The target was RPABC1, a subunit shared by RNA polymerases I, II and III, here from a fruit fly of the obscura group. The site lay toward its C-terminal end, where strands, helices and loops brought hydrophobic and aromatic side chains together with several arginines.

Target sequence: MSSEMNDEAEVYKLWHIRKTLFEMSHDRGYLVTSAELDQTVEQFTELFGDKPSEQRPMRSDLTMLLSHADDPKNRMLVFFPEEPKVAVKTIKAYAHRMEGEGIHRAILVVRDCLTPPAKQSIMAMAPLYIMEQFLESELTINVTKHELVPQHVVLSDVEKKQLFRCYRLKESQMMRMLSSDPVARYYGLKPGQVVKIVRASESAGKYISYRIVC

Starting binder, a nanobody: EVQLVESGGGLVQPGGSLRLSCAASGFTISDYNIAWFRQAPGKEREGVSGIERDGSSTYYADSVKGRFTISSDNAKNTVYLQMNSLRPEDTAVYYCAREGPIQIGPLLSEGYDYWGKGTLVTVSS

Modelled complex:
Amino acid sequence: MSSEMNDEAEVYKLWHIRKTLFEMSHDRGYLVTSAELDQTVEQFTELFGDKPSEQRPMRSDLTMLLSHADDPKNRMLVFFPEEPKVAVKTIKAYAHRMEGEGIHRAILVVRDCLTPPAKQSIMAMAPLYIMEQFLESELTINVTKHELVPQHVVLSDVEKKQLFRCYRLKESQMMRMLSSDPVARYYGLKPGQVVKIVRASESAGKYISYRIVC
Amino acid sequence: EVQLVESGGGLVQPGGSLRLSCAASGFTISDYNIAWFRQAPGKEREGVSGIERDGSSTYYADSVKGRFTISSDNAKNTVYLQMNSLRPEDTAVYYCAREGPIQIGPLLSEGYDYWGKGTLVTVSS
Repeated sequence: MSSEMNDEAEVYKLWHIRKTLFEMSHDRGYLVTSAELDQTVEQFTELFGDKPSEQRPMRSDLTMLLSHADDPKNRMLVFFPEEPKVAVKTIKAYAHRMEGEGIHRAILVVRDCLTPPAKQSIMAMAPLYIMEQFLESELTINVTKHELVPQHVVLSDVEKKQLFRCYRLKESQMMRMLSSDPVARYYGLKPGQVVKIVRASESAGKYISYRIVC
Repeated sequence: EVQLVESGGGLVQPGGSLRLSCAASGFTISDYNIAWFRQAPGKEREGVSGIERDGSSTYYADSVKGRFTISSDNAKNTVYLQMNSLRPEDTAVYYCAREGPIQIGPLLSEGYDYWGKGTLVTVSS
């Protein structure tokens, strides 16, 4: 295959990944503009280039910085490491940047994997600094928009308290959802958060259930 | 017509075992959450054990954990409750139930719309 065909496919993939990350960030409560959510691949190439093989863009050019709508000081970085196997040196460089900017949460868009020392470094920084990891393949499609994935609605703390009071619930009485569940990862959910799941019935109504993240 | 038919109840000595069966018709058990409830004389109906559709997770009341096991056989469209180390306080009518349209917790009766007629379990020396 020519480098021109490889570049076209790579541009399309990077555009999709960034689009998913903007949707994910918006769904998590971060400020994302309509222009960012609706960016076309043509607009993407105008900003970043169409020759990734010639470092237009460099992956570092794709870095995202987002502020939470509820608290502008609550910010998140999204990093695109260049190397397919992310080494501890790269993690430490990102952590240094996060510390210098007062940012405590980041997402890493990983091409292949992390080295064991890189994984250990990330775990050692928690909970003060959180670095979530997603493979590129996980981000080319927004999991919440998959036809087999029902609608998930994350409850606020107030909504959770209201649910528990209304039904006189204990957390032990809830259905469970693993924090490793793709939807739990999409929303960045912590243990103890509650999700309302709405699925279409085969008959004509809706089936509603609730799960607590564990 | 959705039906749930419990069987396997009876009289057993303390420390004994029973296996209850819930034969379902009119629907496929792997598409719905199914649970066992029990009601002792003069007491409210309580959740005992539940199994999620597709068999992915099981749930148990604290009073029965480690003694009871819920399972399913999709080929027979049947859910089972294996009850070991039975105690006199396990004496009750046991009901099988299928989830309704709103389910808050797997062992809360409000989330279940279709019920069997029950099978009596008596644990007595």

All structures and outcomes described here were computed predictions, and none was tested at the bench. Residues are numbered sequentially along each chain, without an antibody numbering scheme.

At the outset, the binder's CDR3 lay along a target strand, with P101 and Q103 forming backbone hydrogen bonds to it. The binder's E52 and E99 made salt bridges with the target's R211 and R199, respectively. Each variant was built on the best design so far, called the template, and compared with it.

The first variant carried G105A in CDR3, where the glycine only grazed the target's Q173. This substitution strengthened predicted binding, and the variant became the template. The alanine lightly touched the target's L169, Q173 and M174. Nearby, the binder's I104 exchanged its contact with target L169 for one with L163, and the binder's L108 settled against target Y167. Alanine restricts a backbone more than glycine does, so the gain may have come from shaping the loop for its neighbours.

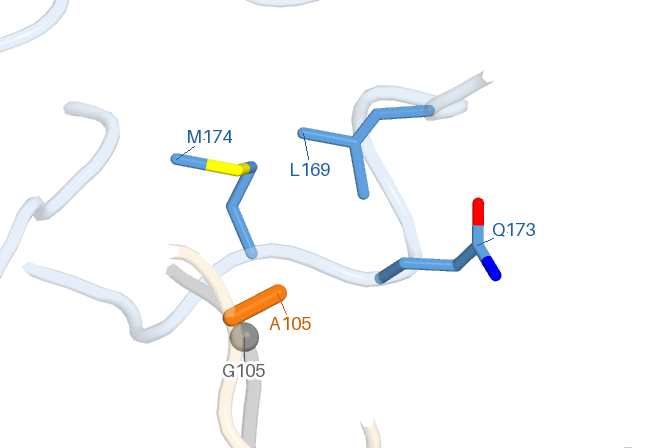
G105A near the target's L169, Q173 and M174, with the old side chain in gray, the new one in orange and target residues in blue. Here and below, any dashes link polar atoms that lie close in one sampled model; some don't hold up in repeat predictions, and the text doesn't count them.

The next variant combined R53H in CDR2 with G100I and Q103T in CDR3. R53 had rested against the target's R199 despite their like charges, G100 had brushed Y207, and Q103 had lain against M175 while pairing with the backbone of I208. With these substitutions, binding was expected to be far poorer, and the template was kept. The variant could not be placed on the target with confidence, so there were no new contacts to interpret and no way to single out a cause.

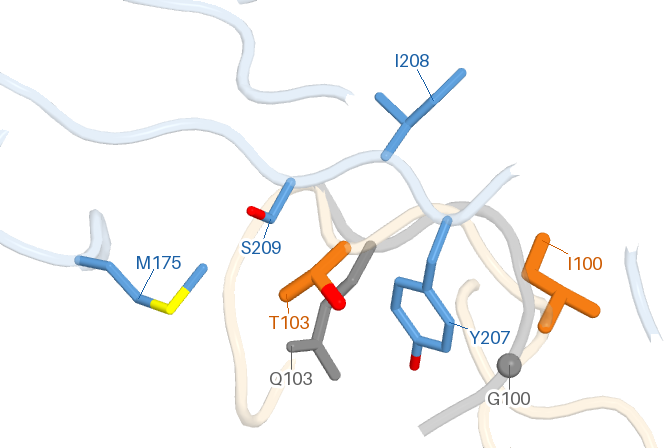
Q103T and G100I with the target's M175, Y207, I208 and S209.

Q103L was then tried alone, replacing the same glutamine beside the target's M175 and I208. The variant was predicted to bind about as strongly as the template and was not adopted. Leucine kept both interactions, and the binder's E52 gained a contact with M175. The glutamine's amide was apparently dispensable, as would be reasonable where the hydrogen bonding came from the backbone and the side chain faced a methionine.

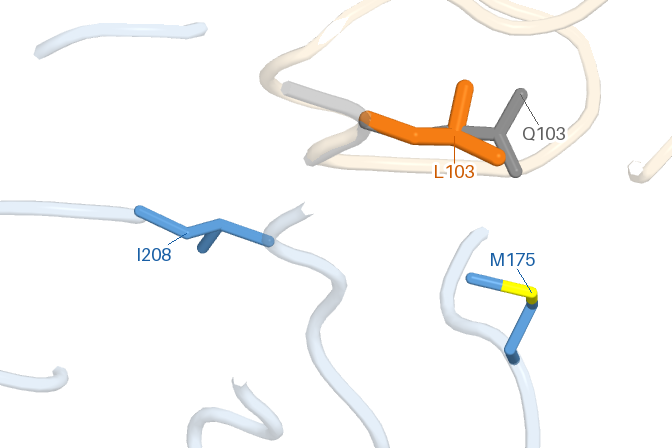
Q103L beside the target's M175 and I208.

Q103L appeared again alongside N33F in CDR1 and I104V in CDR3. N33 had only just reached the target's M175, against which Q103 rested, while I104 had nestled among the target's L163, Y167 and Y210. Together the substitutions strengthened modelled binding, and all three entered the template.

F33 and L103 now both pressed against target M175, and L103 made backbone hydrogen bonds with Y210 as well as I208. The smaller V104 kept the isoleucine's partners. A more hydrophobic enclosure for the methionine was a plausible reason for the gain. Q103L had made little difference alone, but the contributions within this combination could not be separated.

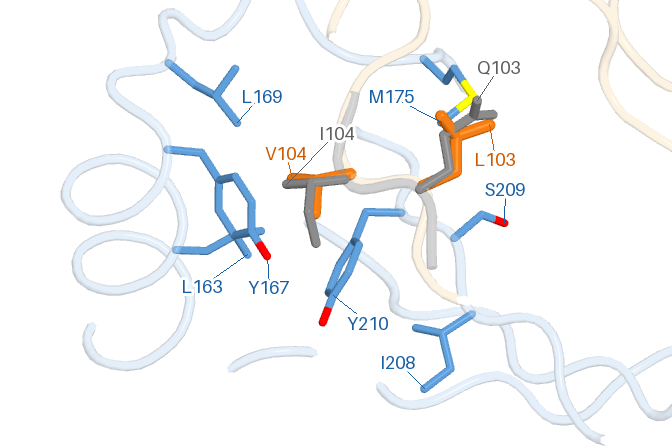
I104V and Q103L among the target's L163, Y167, M175, I208 and Y210.

S57D placed an acid at a CDR2 position where serine had made no lasting contact with the target. With this substitution, predicted binding was comparable, and the template stayed unchanged. The aspartate did form a salt bridge with the target's R176. Charged groups must shed some water to pair, and that cost may have cancelled the attraction.

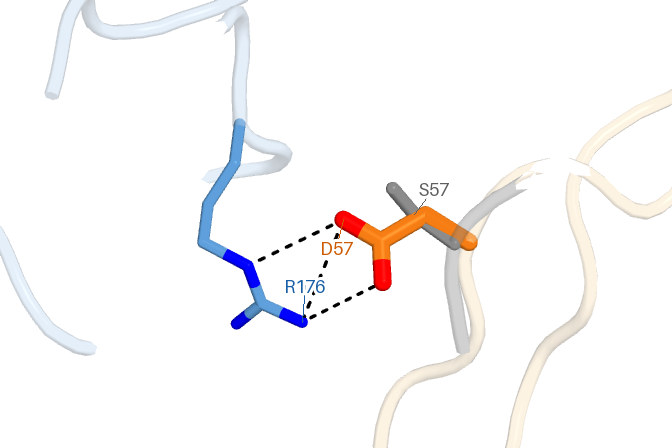
S57D and the target's R176.

Y32H changed the CDR1 tyrosine that leaned on the target's Y207. The variant was computed to bind about as well as the template and was not carried forward. Histidine leaned on the same residue, suggesting that a smaller aromatic ring could serve here.

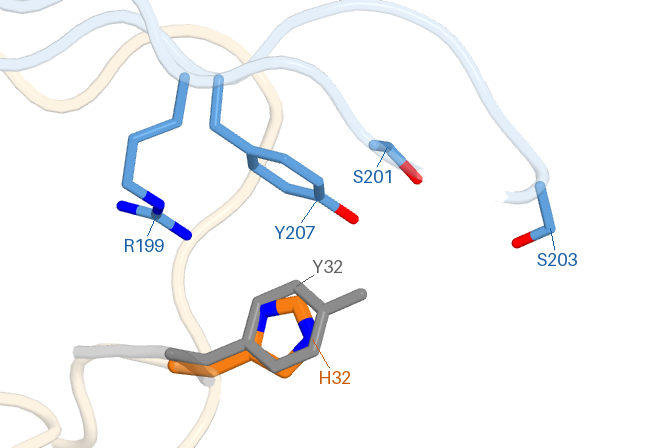
Y32H near the target's R199, S201, S203 and Y207.

Y32A, E52L and L108D altered all three CDRs at once. Y32 had contacted the target's Y207, E52 had formed a salt bridge with R211, and L108 had covered Y167 and L169. The combination greatly weakened predicted binding and was discarded. A32 had no stable contact, L52 only skimmed target R211, and D108 scarcely reached target Y167. The backbone of the binder's D31 also lost a hydrogen bond to target R199, although V104 and A105 gained contact with target L169. Giving up a charge pair along with nonpolar packing probably explained the loss, but each substitution's share was unknown.

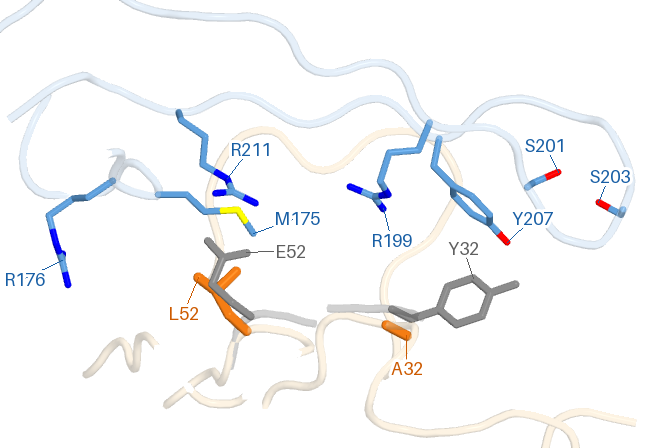
E52L and Y32A with the target's M175, R176, R199, Y207 and R211.

Y59F removed the hydroxyl from a CDR2 tyrosine that lay against the target's M175 and R176 and hydrogen-bonded to the R176 backbone. Binding was expected to be poorer after this change, so the tyrosine stayed. Phenylalanine kept the M175 contact but no longer engaged R176, and the backbone of the binder's T58 lost its own hydrogen bond to that arginine. The hydroxyl seemed to help hold this stretch of CDR2 against the target.

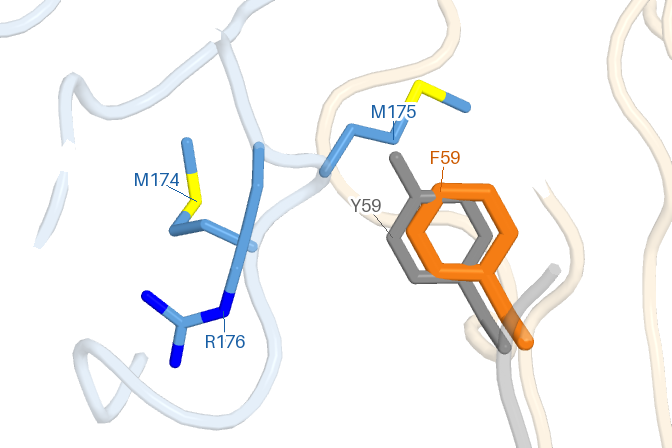
Y59F beside the target's M174, M175 and R176.

Y59E put a carboxylate in place of the same ring next to the target's M175 and R176. This variant was predicted to bind less strongly than the template and was set aside. Glutamate made a salt bridge with R176, but the tyrosine's packing and hydrogen bond disappeared, as did the bond from the binder's T58. In CDR3, V104 replaced L108 against target L169, and A105 met target Q173. A complementary charge apparently could not make up for the tyrosine's particular fit.

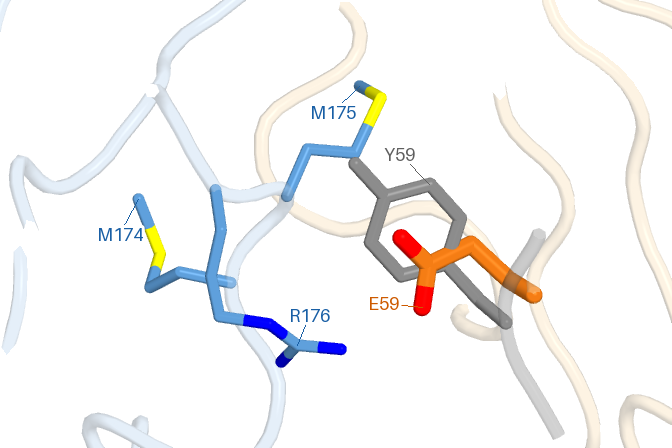
Y59E with the target's M174, M175 and R176.

I102F enlarged a CDR3 residue that had made only glancing contact with the target's Y167 and I208. The substitution left modelled binding essentially as it was and was not retained. The phenylalanine lay against the target's Y167, I208 and Y210. These added contacts would have suggested a gain, so they did not explain the result.

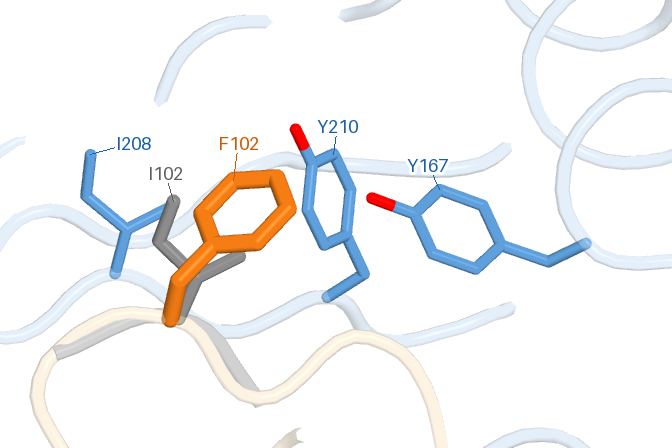
I102F near the target's Y167, I208 and Y210.

Another variant joined R53Y, E99W and V104M. R53 had sat against the target's R199, E99 had made a salt bridge with that same arginine, and V104 had contacted L163, Y167 and Y210. With all three in place, predicted binding was much poorer, and the template stood.

Y53 still touched target R199, while W99 lay on Y207 and I208 and could form no salt bridge. M104 kept the valine's partners, took over target L169 from the binder's L108, and added a backbone hydrogen bond with target M175. Losing the charge pair or accommodating bulkier side chains may have outweighed these additions, though neither explanation was tested alone.

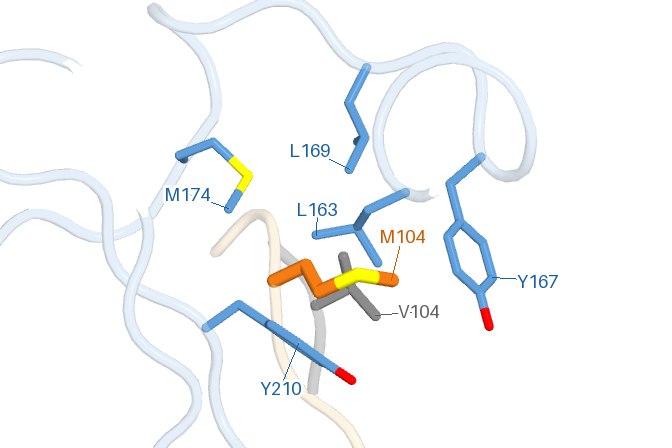
V104M among the target's L163, Y167, L169, M174 and Y210.

I29V and I34M, at CDR1 positions with no persistent target contact, were tried with V104I, at the valine facing the target's L163, Y167 and Y210. The variant was expected to bind about as strongly as the template, which remained in place. Neither new CDR1 residue engaged the target, and I104 met the same partners as valine. That patch appeared to accept either of these branched hydrophobic residues.

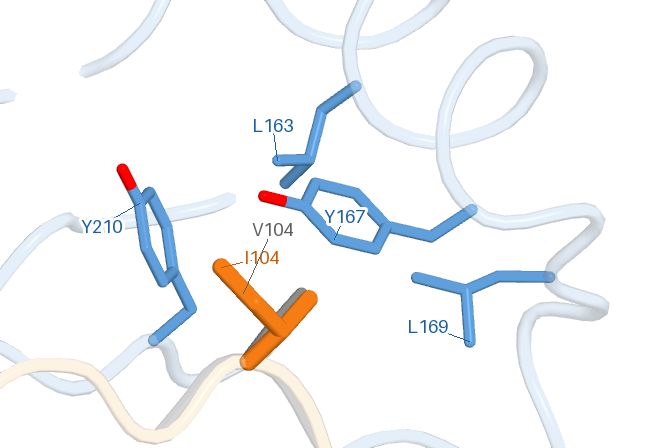
V104I with the target's L163, Y167, L169 and Y210.

Y59V put a short, branched side chain where the tyrosine had reached the target's M175 and R176. The substitution weakened computed binding and was dropped. Valine made no sustained contact, and the hydrogen bond from the binder's T58 to R176 was again absent. In CDR3, A105 gained target Q173 while L108 lost target L169. Valine probably lacked both the reach and the polar tip used at this position.

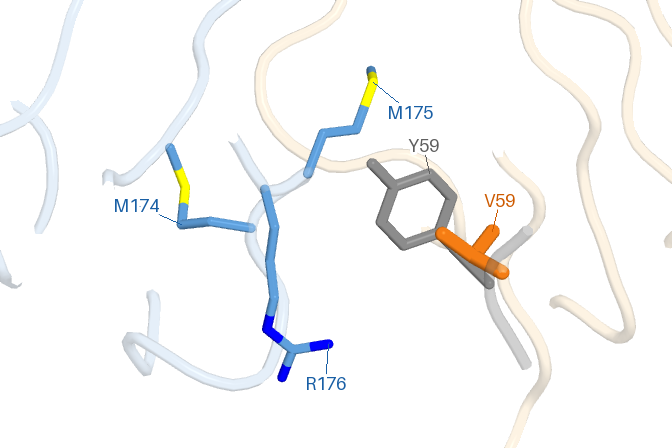
Y59V near the target's M174, M175 and R176.

G100V gave a side chain to the CDR3 glycine that lightly touched the target's Y207. With this substitution alone, binding was predicted to be far poorer, and glycine was retained. Valine also only brushed Y207, while the binder's P101 came to rest on that ring and L108 left target L169. Such modest contact changes did little to explain so large a loss. Glycine allows backbone angles and tight spacing that valine does not, and the loop may have needed these as it approached the target strand.

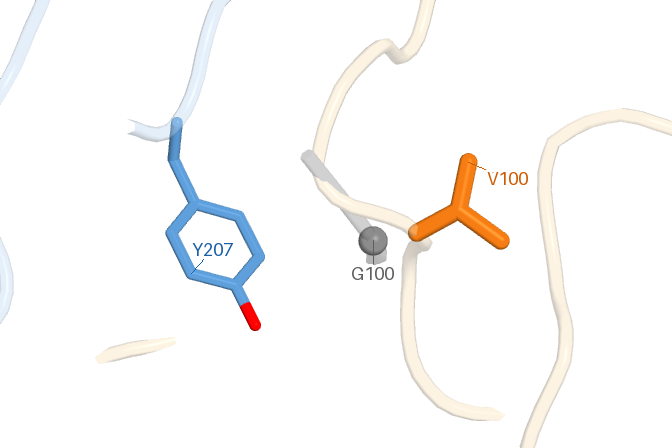
G100V beside the target's Y207.

D31Y changed a CDR1 residue whose backbone hydrogen-bonded to the target's R199. In the predictions, the variant bound about as strongly as the template and did not replace it. The hydrogen bond survived, as a backbone interaction often can. Y31 and its neighbour Y32 both reached the target's E202, and the binder's A105 rested on target L169, but these extra contacts seemed to bring little net benefit.

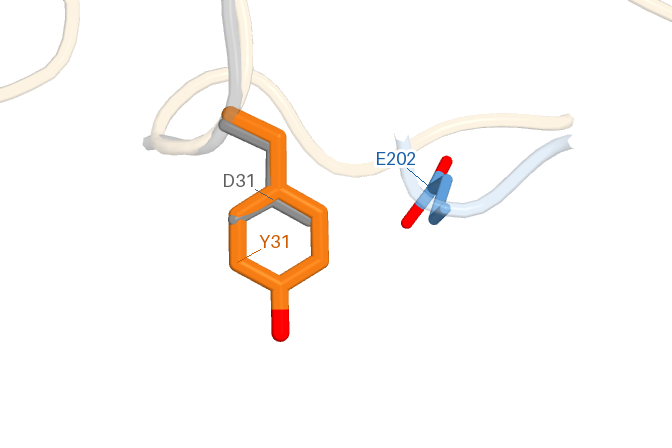
D31Y and the target's E202.

Y59R introduced a long, positively charged side chain in place of the tyrosine on the target's M175 and R176. It weakened predicted binding and was not kept. The arginine hydrogen-bonded to the target backbone at S172 and M174, but it sat near the like charge of R176, and the binder's T58 lost its bond. Repulsion may have contributed. However, every replacement for Y59, whatever its charge, had given up the hydrogen bonds from positions 58 and 59 to target R176, which pointed to a shared cause.

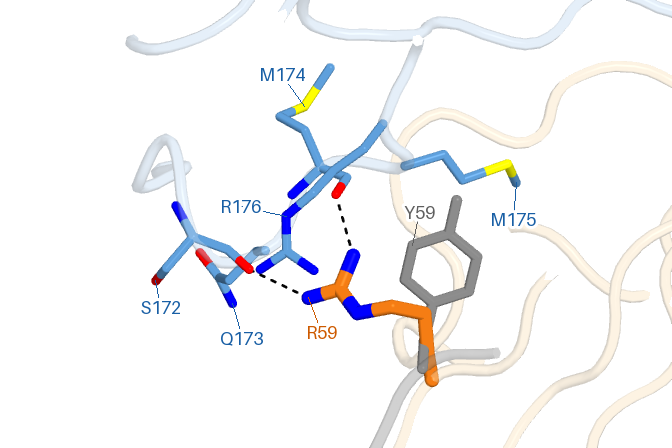
Y59R along the target's S172, Q173, M174, M175 and R176.

E52F, L103G and V104I were made together. E52 had paired with the target's R211, L103 had covered M175 and bonded to the backbones of I208 and Y210, and V104 had faced L163, Y167 and Y210. With these changes, binding was expected to be much poorer, and the template was unchanged.

F52 found no stable partner, G103 kept only the bond to target I208, and I104 preserved the valine's contacts. The binder's D31 lost its bond to target R199, R53 no longer held its charge close to that arginine, and Y32 came off target Y207. Since V104I had been tolerated in another combination, the lost salt bridge and missing leucine were the likelier causes.

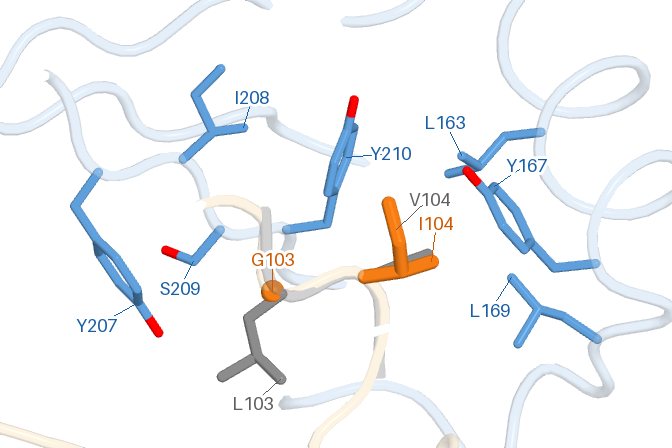
V104I and L103G with the target's L163, Y167, Y207, I208 and Y210.

R98N, G100N and V104R all fell within CDR3. R98 had hydrogen-bonded to the target's Y207, G100 had grazed the same residue, and V104 had occupied the patch formed by L163, Y167 and Y210. The variant was predicted to bind far less strongly than the template and was discarded. No reliable bound arrangement emerged, so contacts could not explain the result. A charge in the hydrophobic patch, loss of the glycine and removal of the arginine's hydrogen bond were all possible contributors.

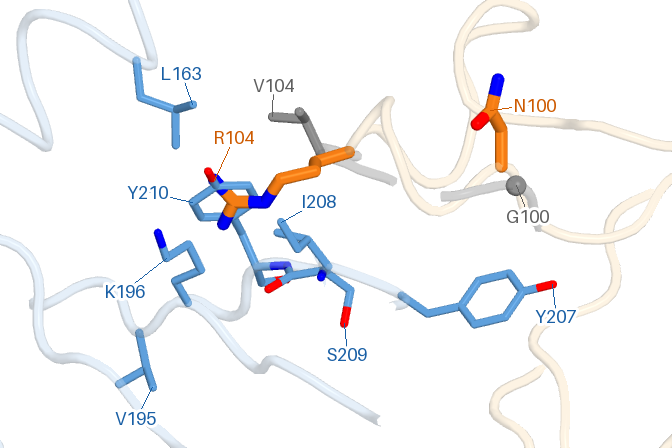
V104R and G100N, superimposed on the template's pose, near the target's L163, Y207, I208 and Y210.

The best design overall carried N33F, Q103L, I104V and G105A. It was predicted to bind far better than the starting nanobody, and its interface was modelled with confidence.

Final sequence: EVQLVESGGGLVQPGGSLRLSCAASGFTISDYFIAWFRQAPGKEREGVSGIERDGSSTYYADSVKGRFTISSDNAKNTVYLQMNSLRPEDTAVYYCAREGPILVAPLLSEGYDYWGKGTLVTVSS

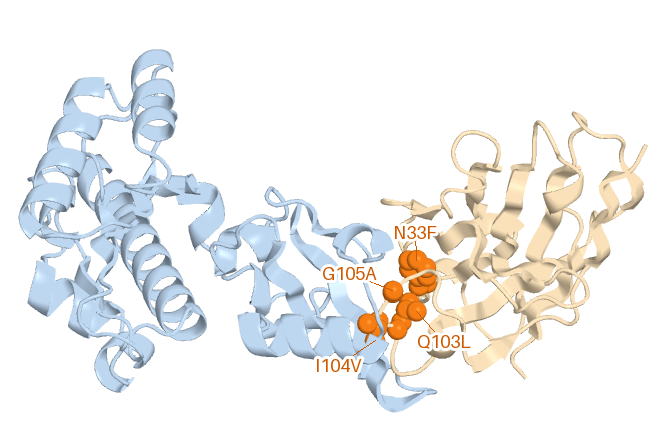
The whole final complex, with the target in pale blue, the binder in pale orange and the side chains that differ from the start as orange spheres.

Against this target, the predictions favored a CDR3 that paired its backbone with the strand holding the target's I208 and Y210 while covering the nonpolar surface alongside. In the binder, that meant glycine at 100, alanine rather than glycine at 105, and valine or isoleucine at 104 facing the target's L163, Y167 and Y210. The favored design also laid L108 across target Y167 and L169, and surrounded target M175 with F33, Y59, L103 and P106.

Around that core, the predictions preferred tyrosine at binder position 59 over every alternative tried, probably because it supplied both a ring and a hydrogen bond to the backbone of target R176. They also favored keeping the binder's E52 and E99 opposite the target's R211 and R199, and R98 and a ring at 32 beside target Y207, although those features were only ever removed in combinations. The changes to avoid were replacing Y59 or G100, and sets of substitutions that removed the salt bridges or put charge on the hydrophobic patch. Extra contacts from binder positions 31, 57 and 102 were tolerated but brought no clear predicted gain.